The target is a flavodoxin-like domain-containing protein.

Target sequence: MVEGKALVLYWTKNGNTEKVARRIHDTLRNVGMTVSIDRITQELEVEYLDYNLIFLGAPVYENLSPKPVLAFLSKNRKRGGVKLLASAPEVPGVAAVPFCTYGGGHTGYNEAEPMLKHIGQYFEHEGIRVVDHLALVGGFPETEESYNTEGRFGDIRQRPDEHDLQELEGRVRGILRRLHRVLPLGTLSM

Starting minibinder: MKVSDRDIRRAIRRVRERLGPGLPPGDEATAVVEELLARGFPLSLRDSYELLTRLVREFEAAR

Predicted complex (target, then binder):
Amino acid sequence: MVEGKALVLYWTKNGNTEKVARRIHDTLRNVGMTVSIDRITQELEVEYLDYNLIFLGAPVYENLSPKPVLAFLSKNRKRGGVKLLASAPEVPGVAAVPFCTYGGGHTGYNEAEPMLKHIGQYFEHEGIRVVDHLALVGGFPETEESYNTEGRFGDIRQRPDEHDLQELEGRVRGILRRLHRVLPLGTLSM
Amino acid sequence: MKVSDRDIRRAIRRVRERLGPGLPPGDEATAVVEELLARGFPLSLRDSYELLTRLVREFEAAR
Repeated sequence: MVEGKALVLYWTKNGNTEKVARRIHDTLRNVGMTVSIDRITQELEVEYLDYNLIFLGAPVYENLSPKPVLAFLSKNRKRGGVKLLASAPEVPGVAAVPFCTYGGGHTGYNEAEPMLKHIGQYFEHEGIRVVDHLALVGGFPETEESYNTEGRFGDIRQRPDEHDLQELEGRVRGILRRLHRVLPLGTLSM
Repeated sequence: MKVSDRDIRRAIRRVRERLGPGLPPGDEATAVVEELLARGFPLSLRDSYELLTRLVREFEAAR
């Protein structure tokens, strides 16, 4: 039987999304999965059907994904080995989880949800089911300090912090517990 | 791959008995591949995708 393989893809501007991606990667590896992690670049090409579980994340820019991420999703669709079918039938054995870091100062999670759902549609159109969405609050150190201190989540300059990342680990382990009977994830140490 | 046409026809029959004959072609194709996996047939992810694509075409043509 094929060993369970996971992929963590991320784009990052200030390092917060990379921190999240690396904690996801380490959590998956620590439970016994074979895990790859890659930064999204213009040159990156990914074969989604080499993996059973795919995490893809970026910071939220204006409720949507950064343009390099959108470019990757569109380009990779042509090269990913999965042909778009009119009914987009689900391919058994693979799933995806969009993730993000976001500020949320004006309207909270509502600022993240459109971006996560939009990424999810790229996967679902290719028959890759979306099984969860992960959103972590994160600071924007390159903006005005008031944007990081006076919003709905208060002072987010140190976010995502270790407590956030420990909660993320719990979320990732929960995803694996739900999936291990329906995806070929291998033997996992839960 | 190590799944025969007989195995596939049997899986189609089981899916239709369980879920009815009126599923959309994509949903029926997914259910058939899932039926084979649940019964222990050794389909890789690429085998599953190739079979899925074939079955969608067959079910669409039969409409």

Every structure and binding effect described here is computed, and nothing has been measured.

What happens when the starting binder takes Y49->F/L52->R? Predicted affinity is far lower, and no reliable binding pose emerges. On the binder's third helix, Y49 had rested against the target's L49, V82 and V91, and L52 against its P89 and V91. A charge on this oily patch is plausibly costly, though the lost tyrosine hydroxyl may matter too.

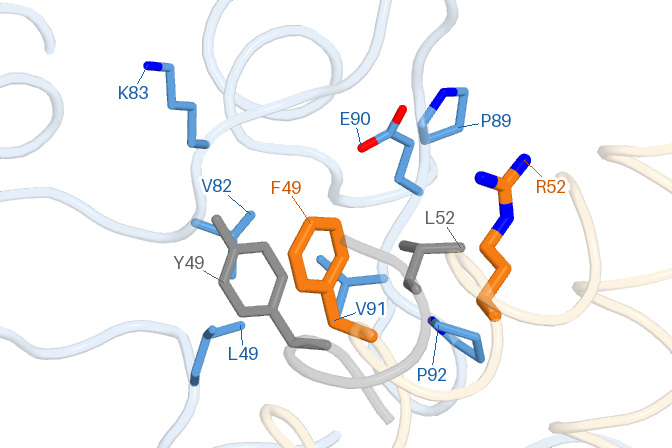
Y49->F/L52->R near target L49, V82, P89 and V91, with old side chains gray, new ones orange and target residues blue, as in all close-ups. In every panel, a dashed line is a polar contact in that particular model; some don't hold up in repeat predictions, and the text doesn't count them.

How does R46->K/Y49->I, on the same helix, compare with the start? This mutant is predicted to bind more weakly. The binder's R46 formed salt bridges with target E47 and D50, whereas lysine, despite its matching charge, finds no steady partner. The shorter I49 keeps target L49 and V91 but misses V82.

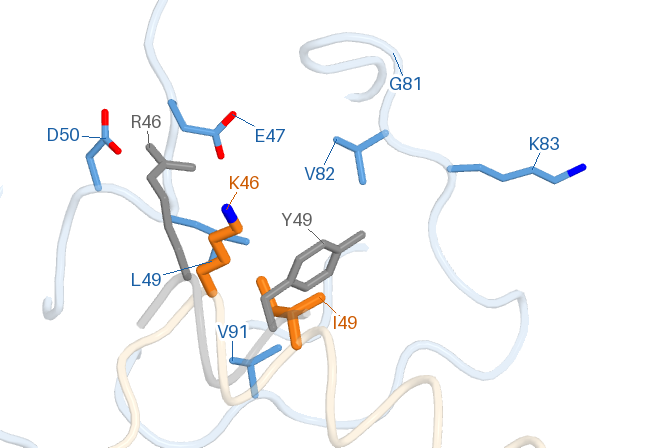
R46->K/Y49->I near target E47, L49, D50, V82 and V91.

What about L52->Q/T53->S? It badly underperforms in silico, with no dependable pose. The binder's T53 only grazed target L85, while its L52 covered P89 and V91, so a polar glutamine on that nonpolar surface is the likelier problem.

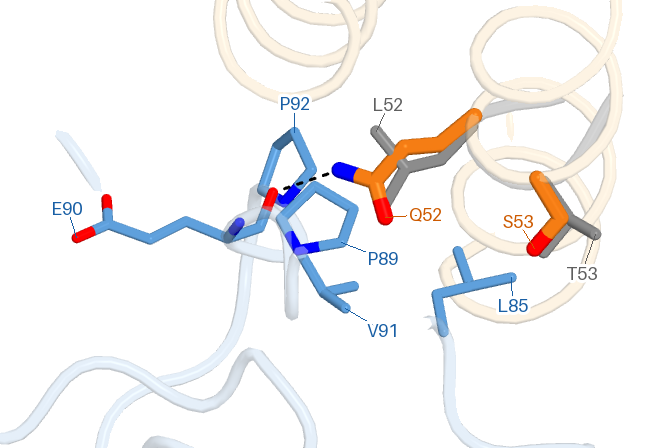
L52->Q/T53->S near target L85, P89 and V91.

Where does E34->R/L45->P take the starting design? Predicted affinity rises, making this the running best. On the binder's second helix, R34 keeps the glutamate's contact with target P92 and adds a salt bridge to E90, despite the like-charged R129 nearby. Proline, which helices tolerate best near their start, holds target L49 and V94 but lets go of G93. The binder's T30 also gains P92, while its R46 loses D50. The new charge pair may help, but the edits cannot be separated.

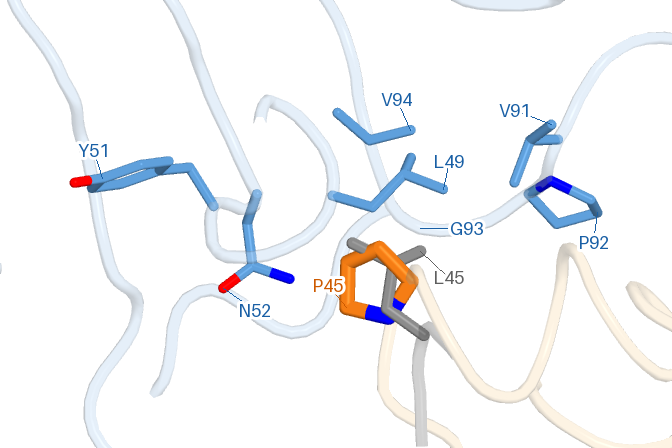
L45->P near target L49, G93 and V94.

What does L37->K/L52->T do to this running best? Predicted affinity falls. K37 still leans on target P92, but the small T52 touches only P89, giving up V91. The binder's T53 and V56 pick up target L85 and P89, while its P45 loses V94 and its R46 loses L49. Thinner nonpolar packing may explain the drop.

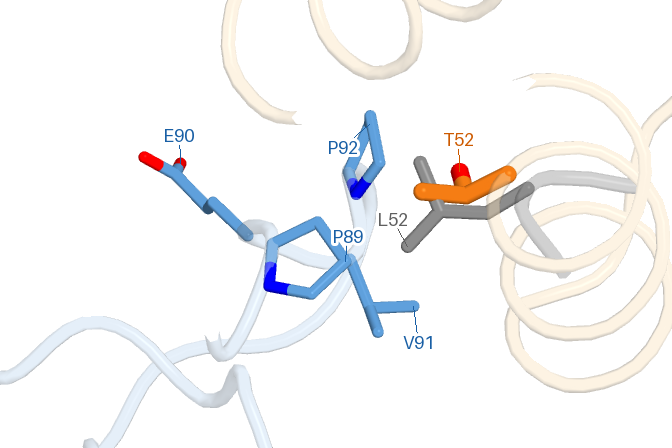
L52->T near target P89 and V91.

And if the third helix takes R46->M/T53->V? The mutant outperforms in silico and becomes the running best. Methionine trades the salt bridge to target E47 for packing against E47 and L49. V53 meets target V82, where threonine had only brushed L85. These nonpolar contacts may outweigh the losses, which include binder L37 leaving P92 and binder L52 leaving P89.

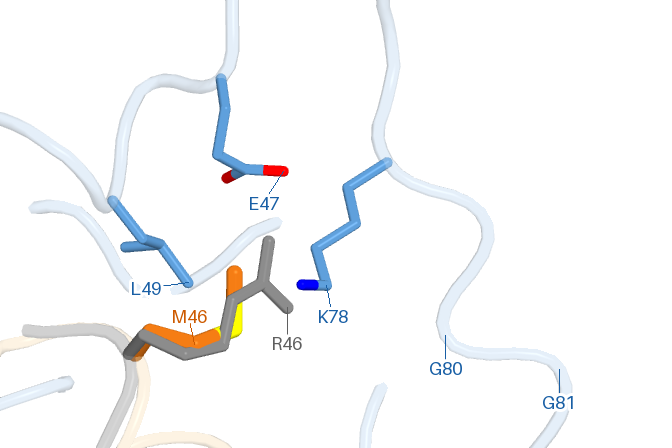
R46->M near target E47 and L49.

How does P45->F/M46->R fare from here? It is predicted to bind far more weakly. Where proline touched target L49 and V94, phenylalanine also reaches Y48, Y51, V91 and I128. R46 pairs with target D50 and keeps L49, and binder L52 regains P89. These richer contacts do not explain the result, though the bulky ring may fit with strain.

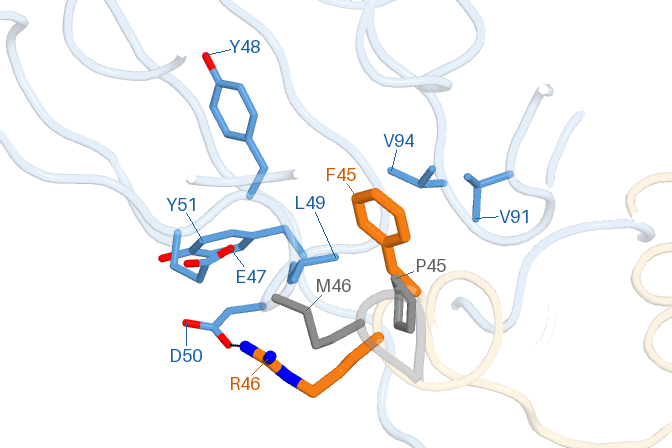
P45->F/M46->R near target Y48, L49, D50, Y51 and V94.

What comes of P45->K/V53->L? Predicted affinity falls sharply, and the model cannot place the binder with confidence. P45 had sat against target L49 and V94, and V53 against V82. A charge at the first site or a larger side chain at the second could each spoil the fit.

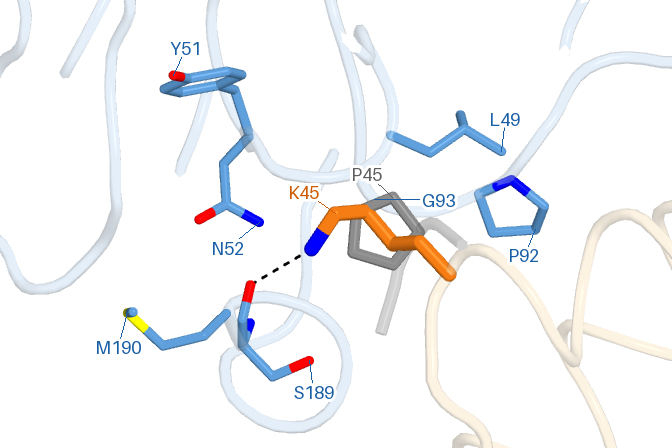
P45->K near target L49, Y51 and G93.

What if R34->E/M46->R restores the original residues at both positions? Predicted affinity is lower. E34 still touches target P92, but now faces E90 with a like charge in place of a salt bridge. R46 pairs with target E47, binder L37 and L52 regain P92 and P89, and V53 loses V82. Repulsion from E90 is a reasonable suspect, though not an isolated one.

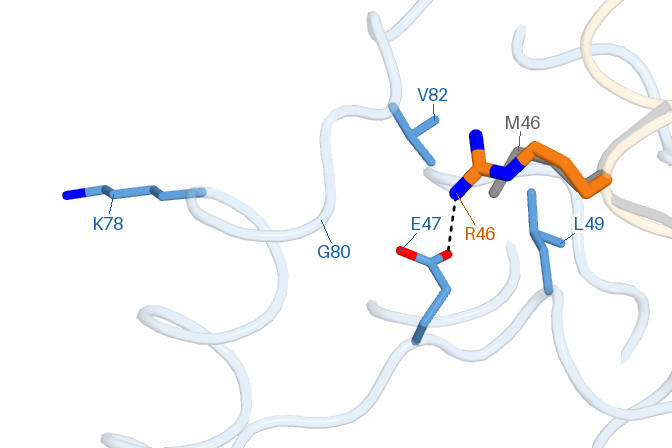
M46->R near target E47 and L49.

How does the broader change P45->L/M46->R/Y49->F/V53->T turn out? It underperforms the running best in silico. L45 adds target G93, R46 bridges to E47 and D50, and binder V56 reaches P89. Meanwhile F49 swaps target V91 for V82, and T53 moves from V82 to L85. With gains and losses so mixed, the contacts offer no clear cause.

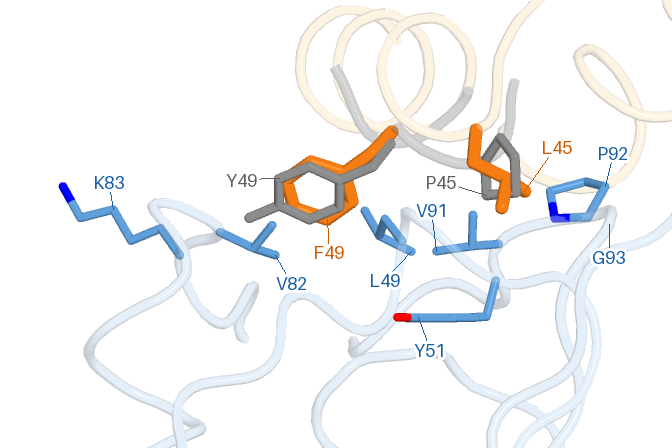
P45->L/Y49->F near target L49, V82, V91 and G93.

What is the effect of the aromatic pair T30->Y/R57->F? Predicted affinity is much lower. The binder's T30 hydrogen-bonded to the backbone of target E90 and packed against E90 and P92. Tyrosine keeps that packing and still hydrogen-bonds to E90. F57 reaches target L85, where arginine had no steady partner, and M46 gains a backbone hydrogen bond to L49. However, binder R34 loses its E90 salt bridge and binder L52 loses V91, suggesting that the added bulk displaces useful contacts.

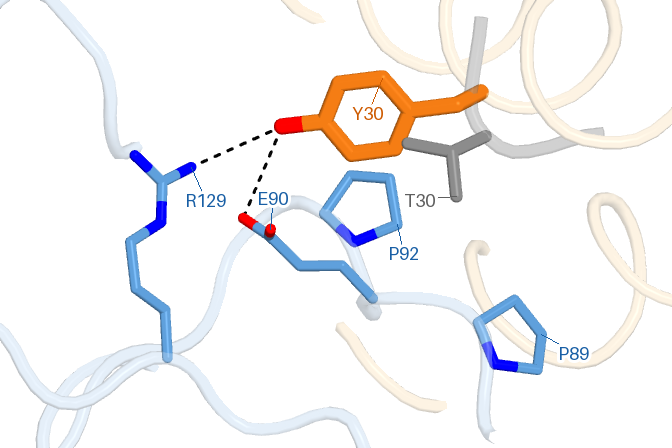
T30->Y near target E90, P92 and R129.

Where does P45->M/L52->Y lead? The mutant is predicted to bind much more weakly, and no trustworthy pose is found. P45 had packed against target L49 and V94, and L52 against V91. Both replacements are larger, so crowding is a possible cause.

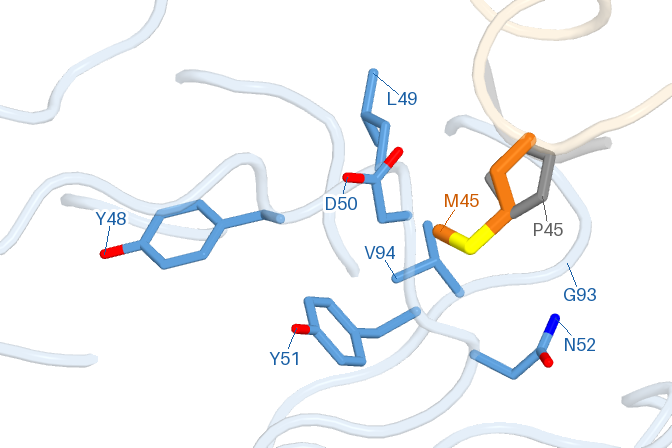
P45->M near target L49 and V94, with the mutant overlaid on the earlier design's pose.

What follows from P25->I/P42->K/M46->R/S48->N? Predicted affinity is higher, and all these edits carry forward into the running best. Binder positions 25 and 42 have no steady target contact before or after. R46 keeps target L49, forms a salt bridge with E47, and both packs against G81 and hydrogen-bonds to its backbone. Serine had only skimmed target V91 and P92, whereas N48 lies against P92 and hydrogen-bonds to its backbone. Binder P45 gains G93 and L52 gains P89, while V53 loses V82. The backbone bonds plausibly help, but R46 also appears in weaker mutants, so its value may depend on its neighbors.

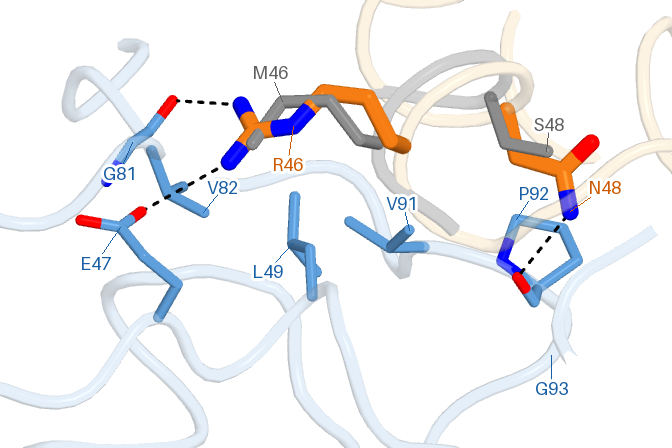
M46->R/S48->N near target E47, L49, G81 and P92.

Does S4->T/V32->T change the picture? Predicted affinity is about the same, so the running best stays. Neither the binder's loop position 4 nor its second-helix position 32 steadily touches the target, with old or new side chains.

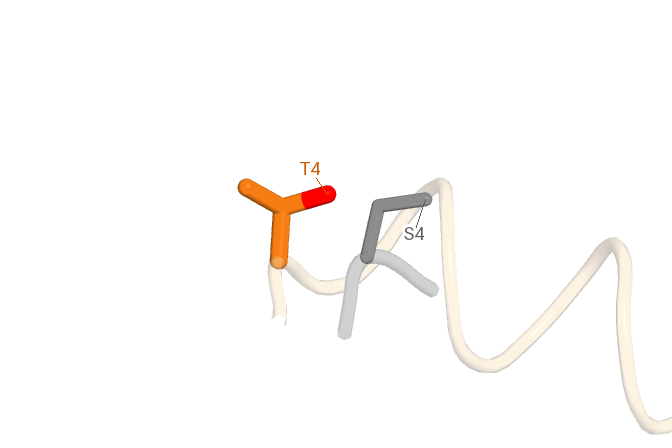
S4->T, with no target residue close enough to be drawn.

How does the binder respond to G26->H/T30->Y/R34->Y/L52->V? Predicted affinity falls steeply, with no convincing pose. G26 had just skirted target S87 and P89, T30 and R34 had held E90 and P92, and L52 had covered P89 and V91. Rings along the second helix may crowd this target loop, while R34's charge and L52's reach are also lost.

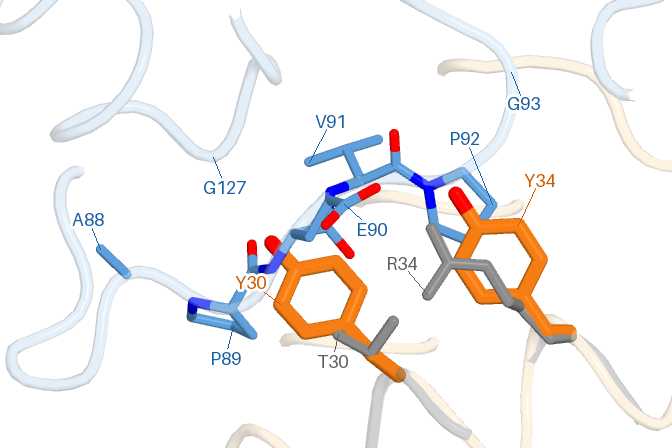
T30->Y/R34->Y near target E90 and P92, with the mutant overlaid on the earlier design's pose.

What happens under R34->Q/R46->V? This mutant is predicted to bind more weakly. Q34 retains target P92 but loses the E90 salt bridge. V46 retains target L49 but loses the E47 salt bridge and the hold on G81. The remaining packing apparently cannot make up for these polar contacts, even with the like-charge approach to target R129 gone.

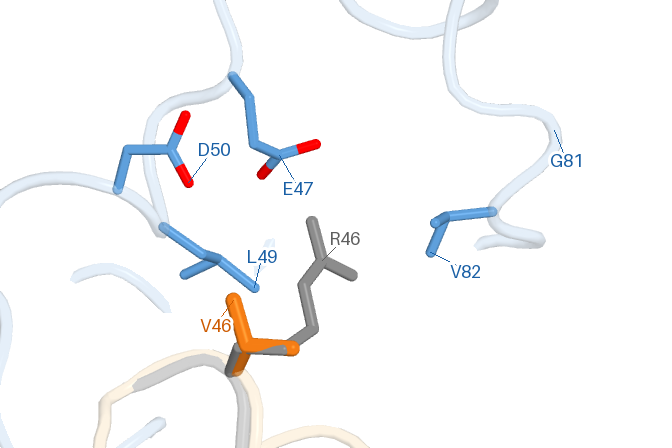
R46->V near target E47, L49 and G81.

And P21->T/L37->I? Predicted affinity is essentially unchanged, and the edits are not kept. The binder's loop position 21 has no steady target contact either way, and isoleucine rests on target P92 as leucine did.

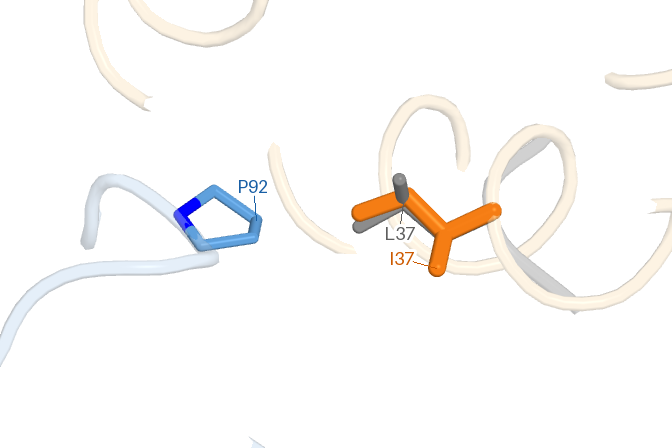
L37->I near target P92.

The best design overall is therefore the one reached with P25->I/P42->K/M46->R/S48->N, which also inherits E34->R/L45->P and T53->V. It has a confidently modelled interface and is predicted to bind far more tightly than the start.

Final sequence: MKVSDRDIRRAIRRVRERLGPGLPIGDEATAVVRELLARGFKLSPRDNYELLVRLVREFEAAR

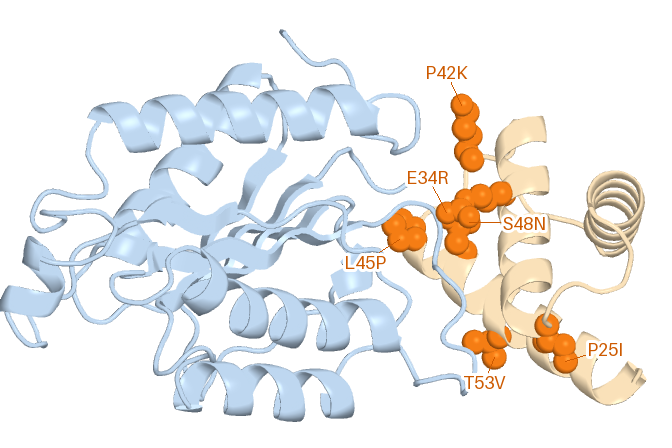
The whole final complex, with the target pale blue, the binder pale orange and side chains that differ from the start as orange spheres.

What, then, does this target want? Since edits always came in groups, single-position preferences are inferences. The predictions favor moderately sized nonpolar side chains on the target's loops: binder P45 against L49, G93 and V94, binder L52 against P89 and V91, and binder V33 with leucine or isoleucine at 37 against P92. The binder's Y49 spans target L49, V82, K83 and V91, and hydrogen-bonds to the K83 backbone in the final model.

Around that patch, they favor arginine at binder 34 facing target E90, and compact polar residues, T30 and N48, bonding to the backbones of target E90 and P92. Binder 46 suits a long side chain that reaches target E47 and L49, either arginine or, in one setting, methionine. The predictions argue against charge or extra bulk at binder 45, a large ring at 30, an acid at 34, and any of the tested replacements for the binder's Y49 or L52.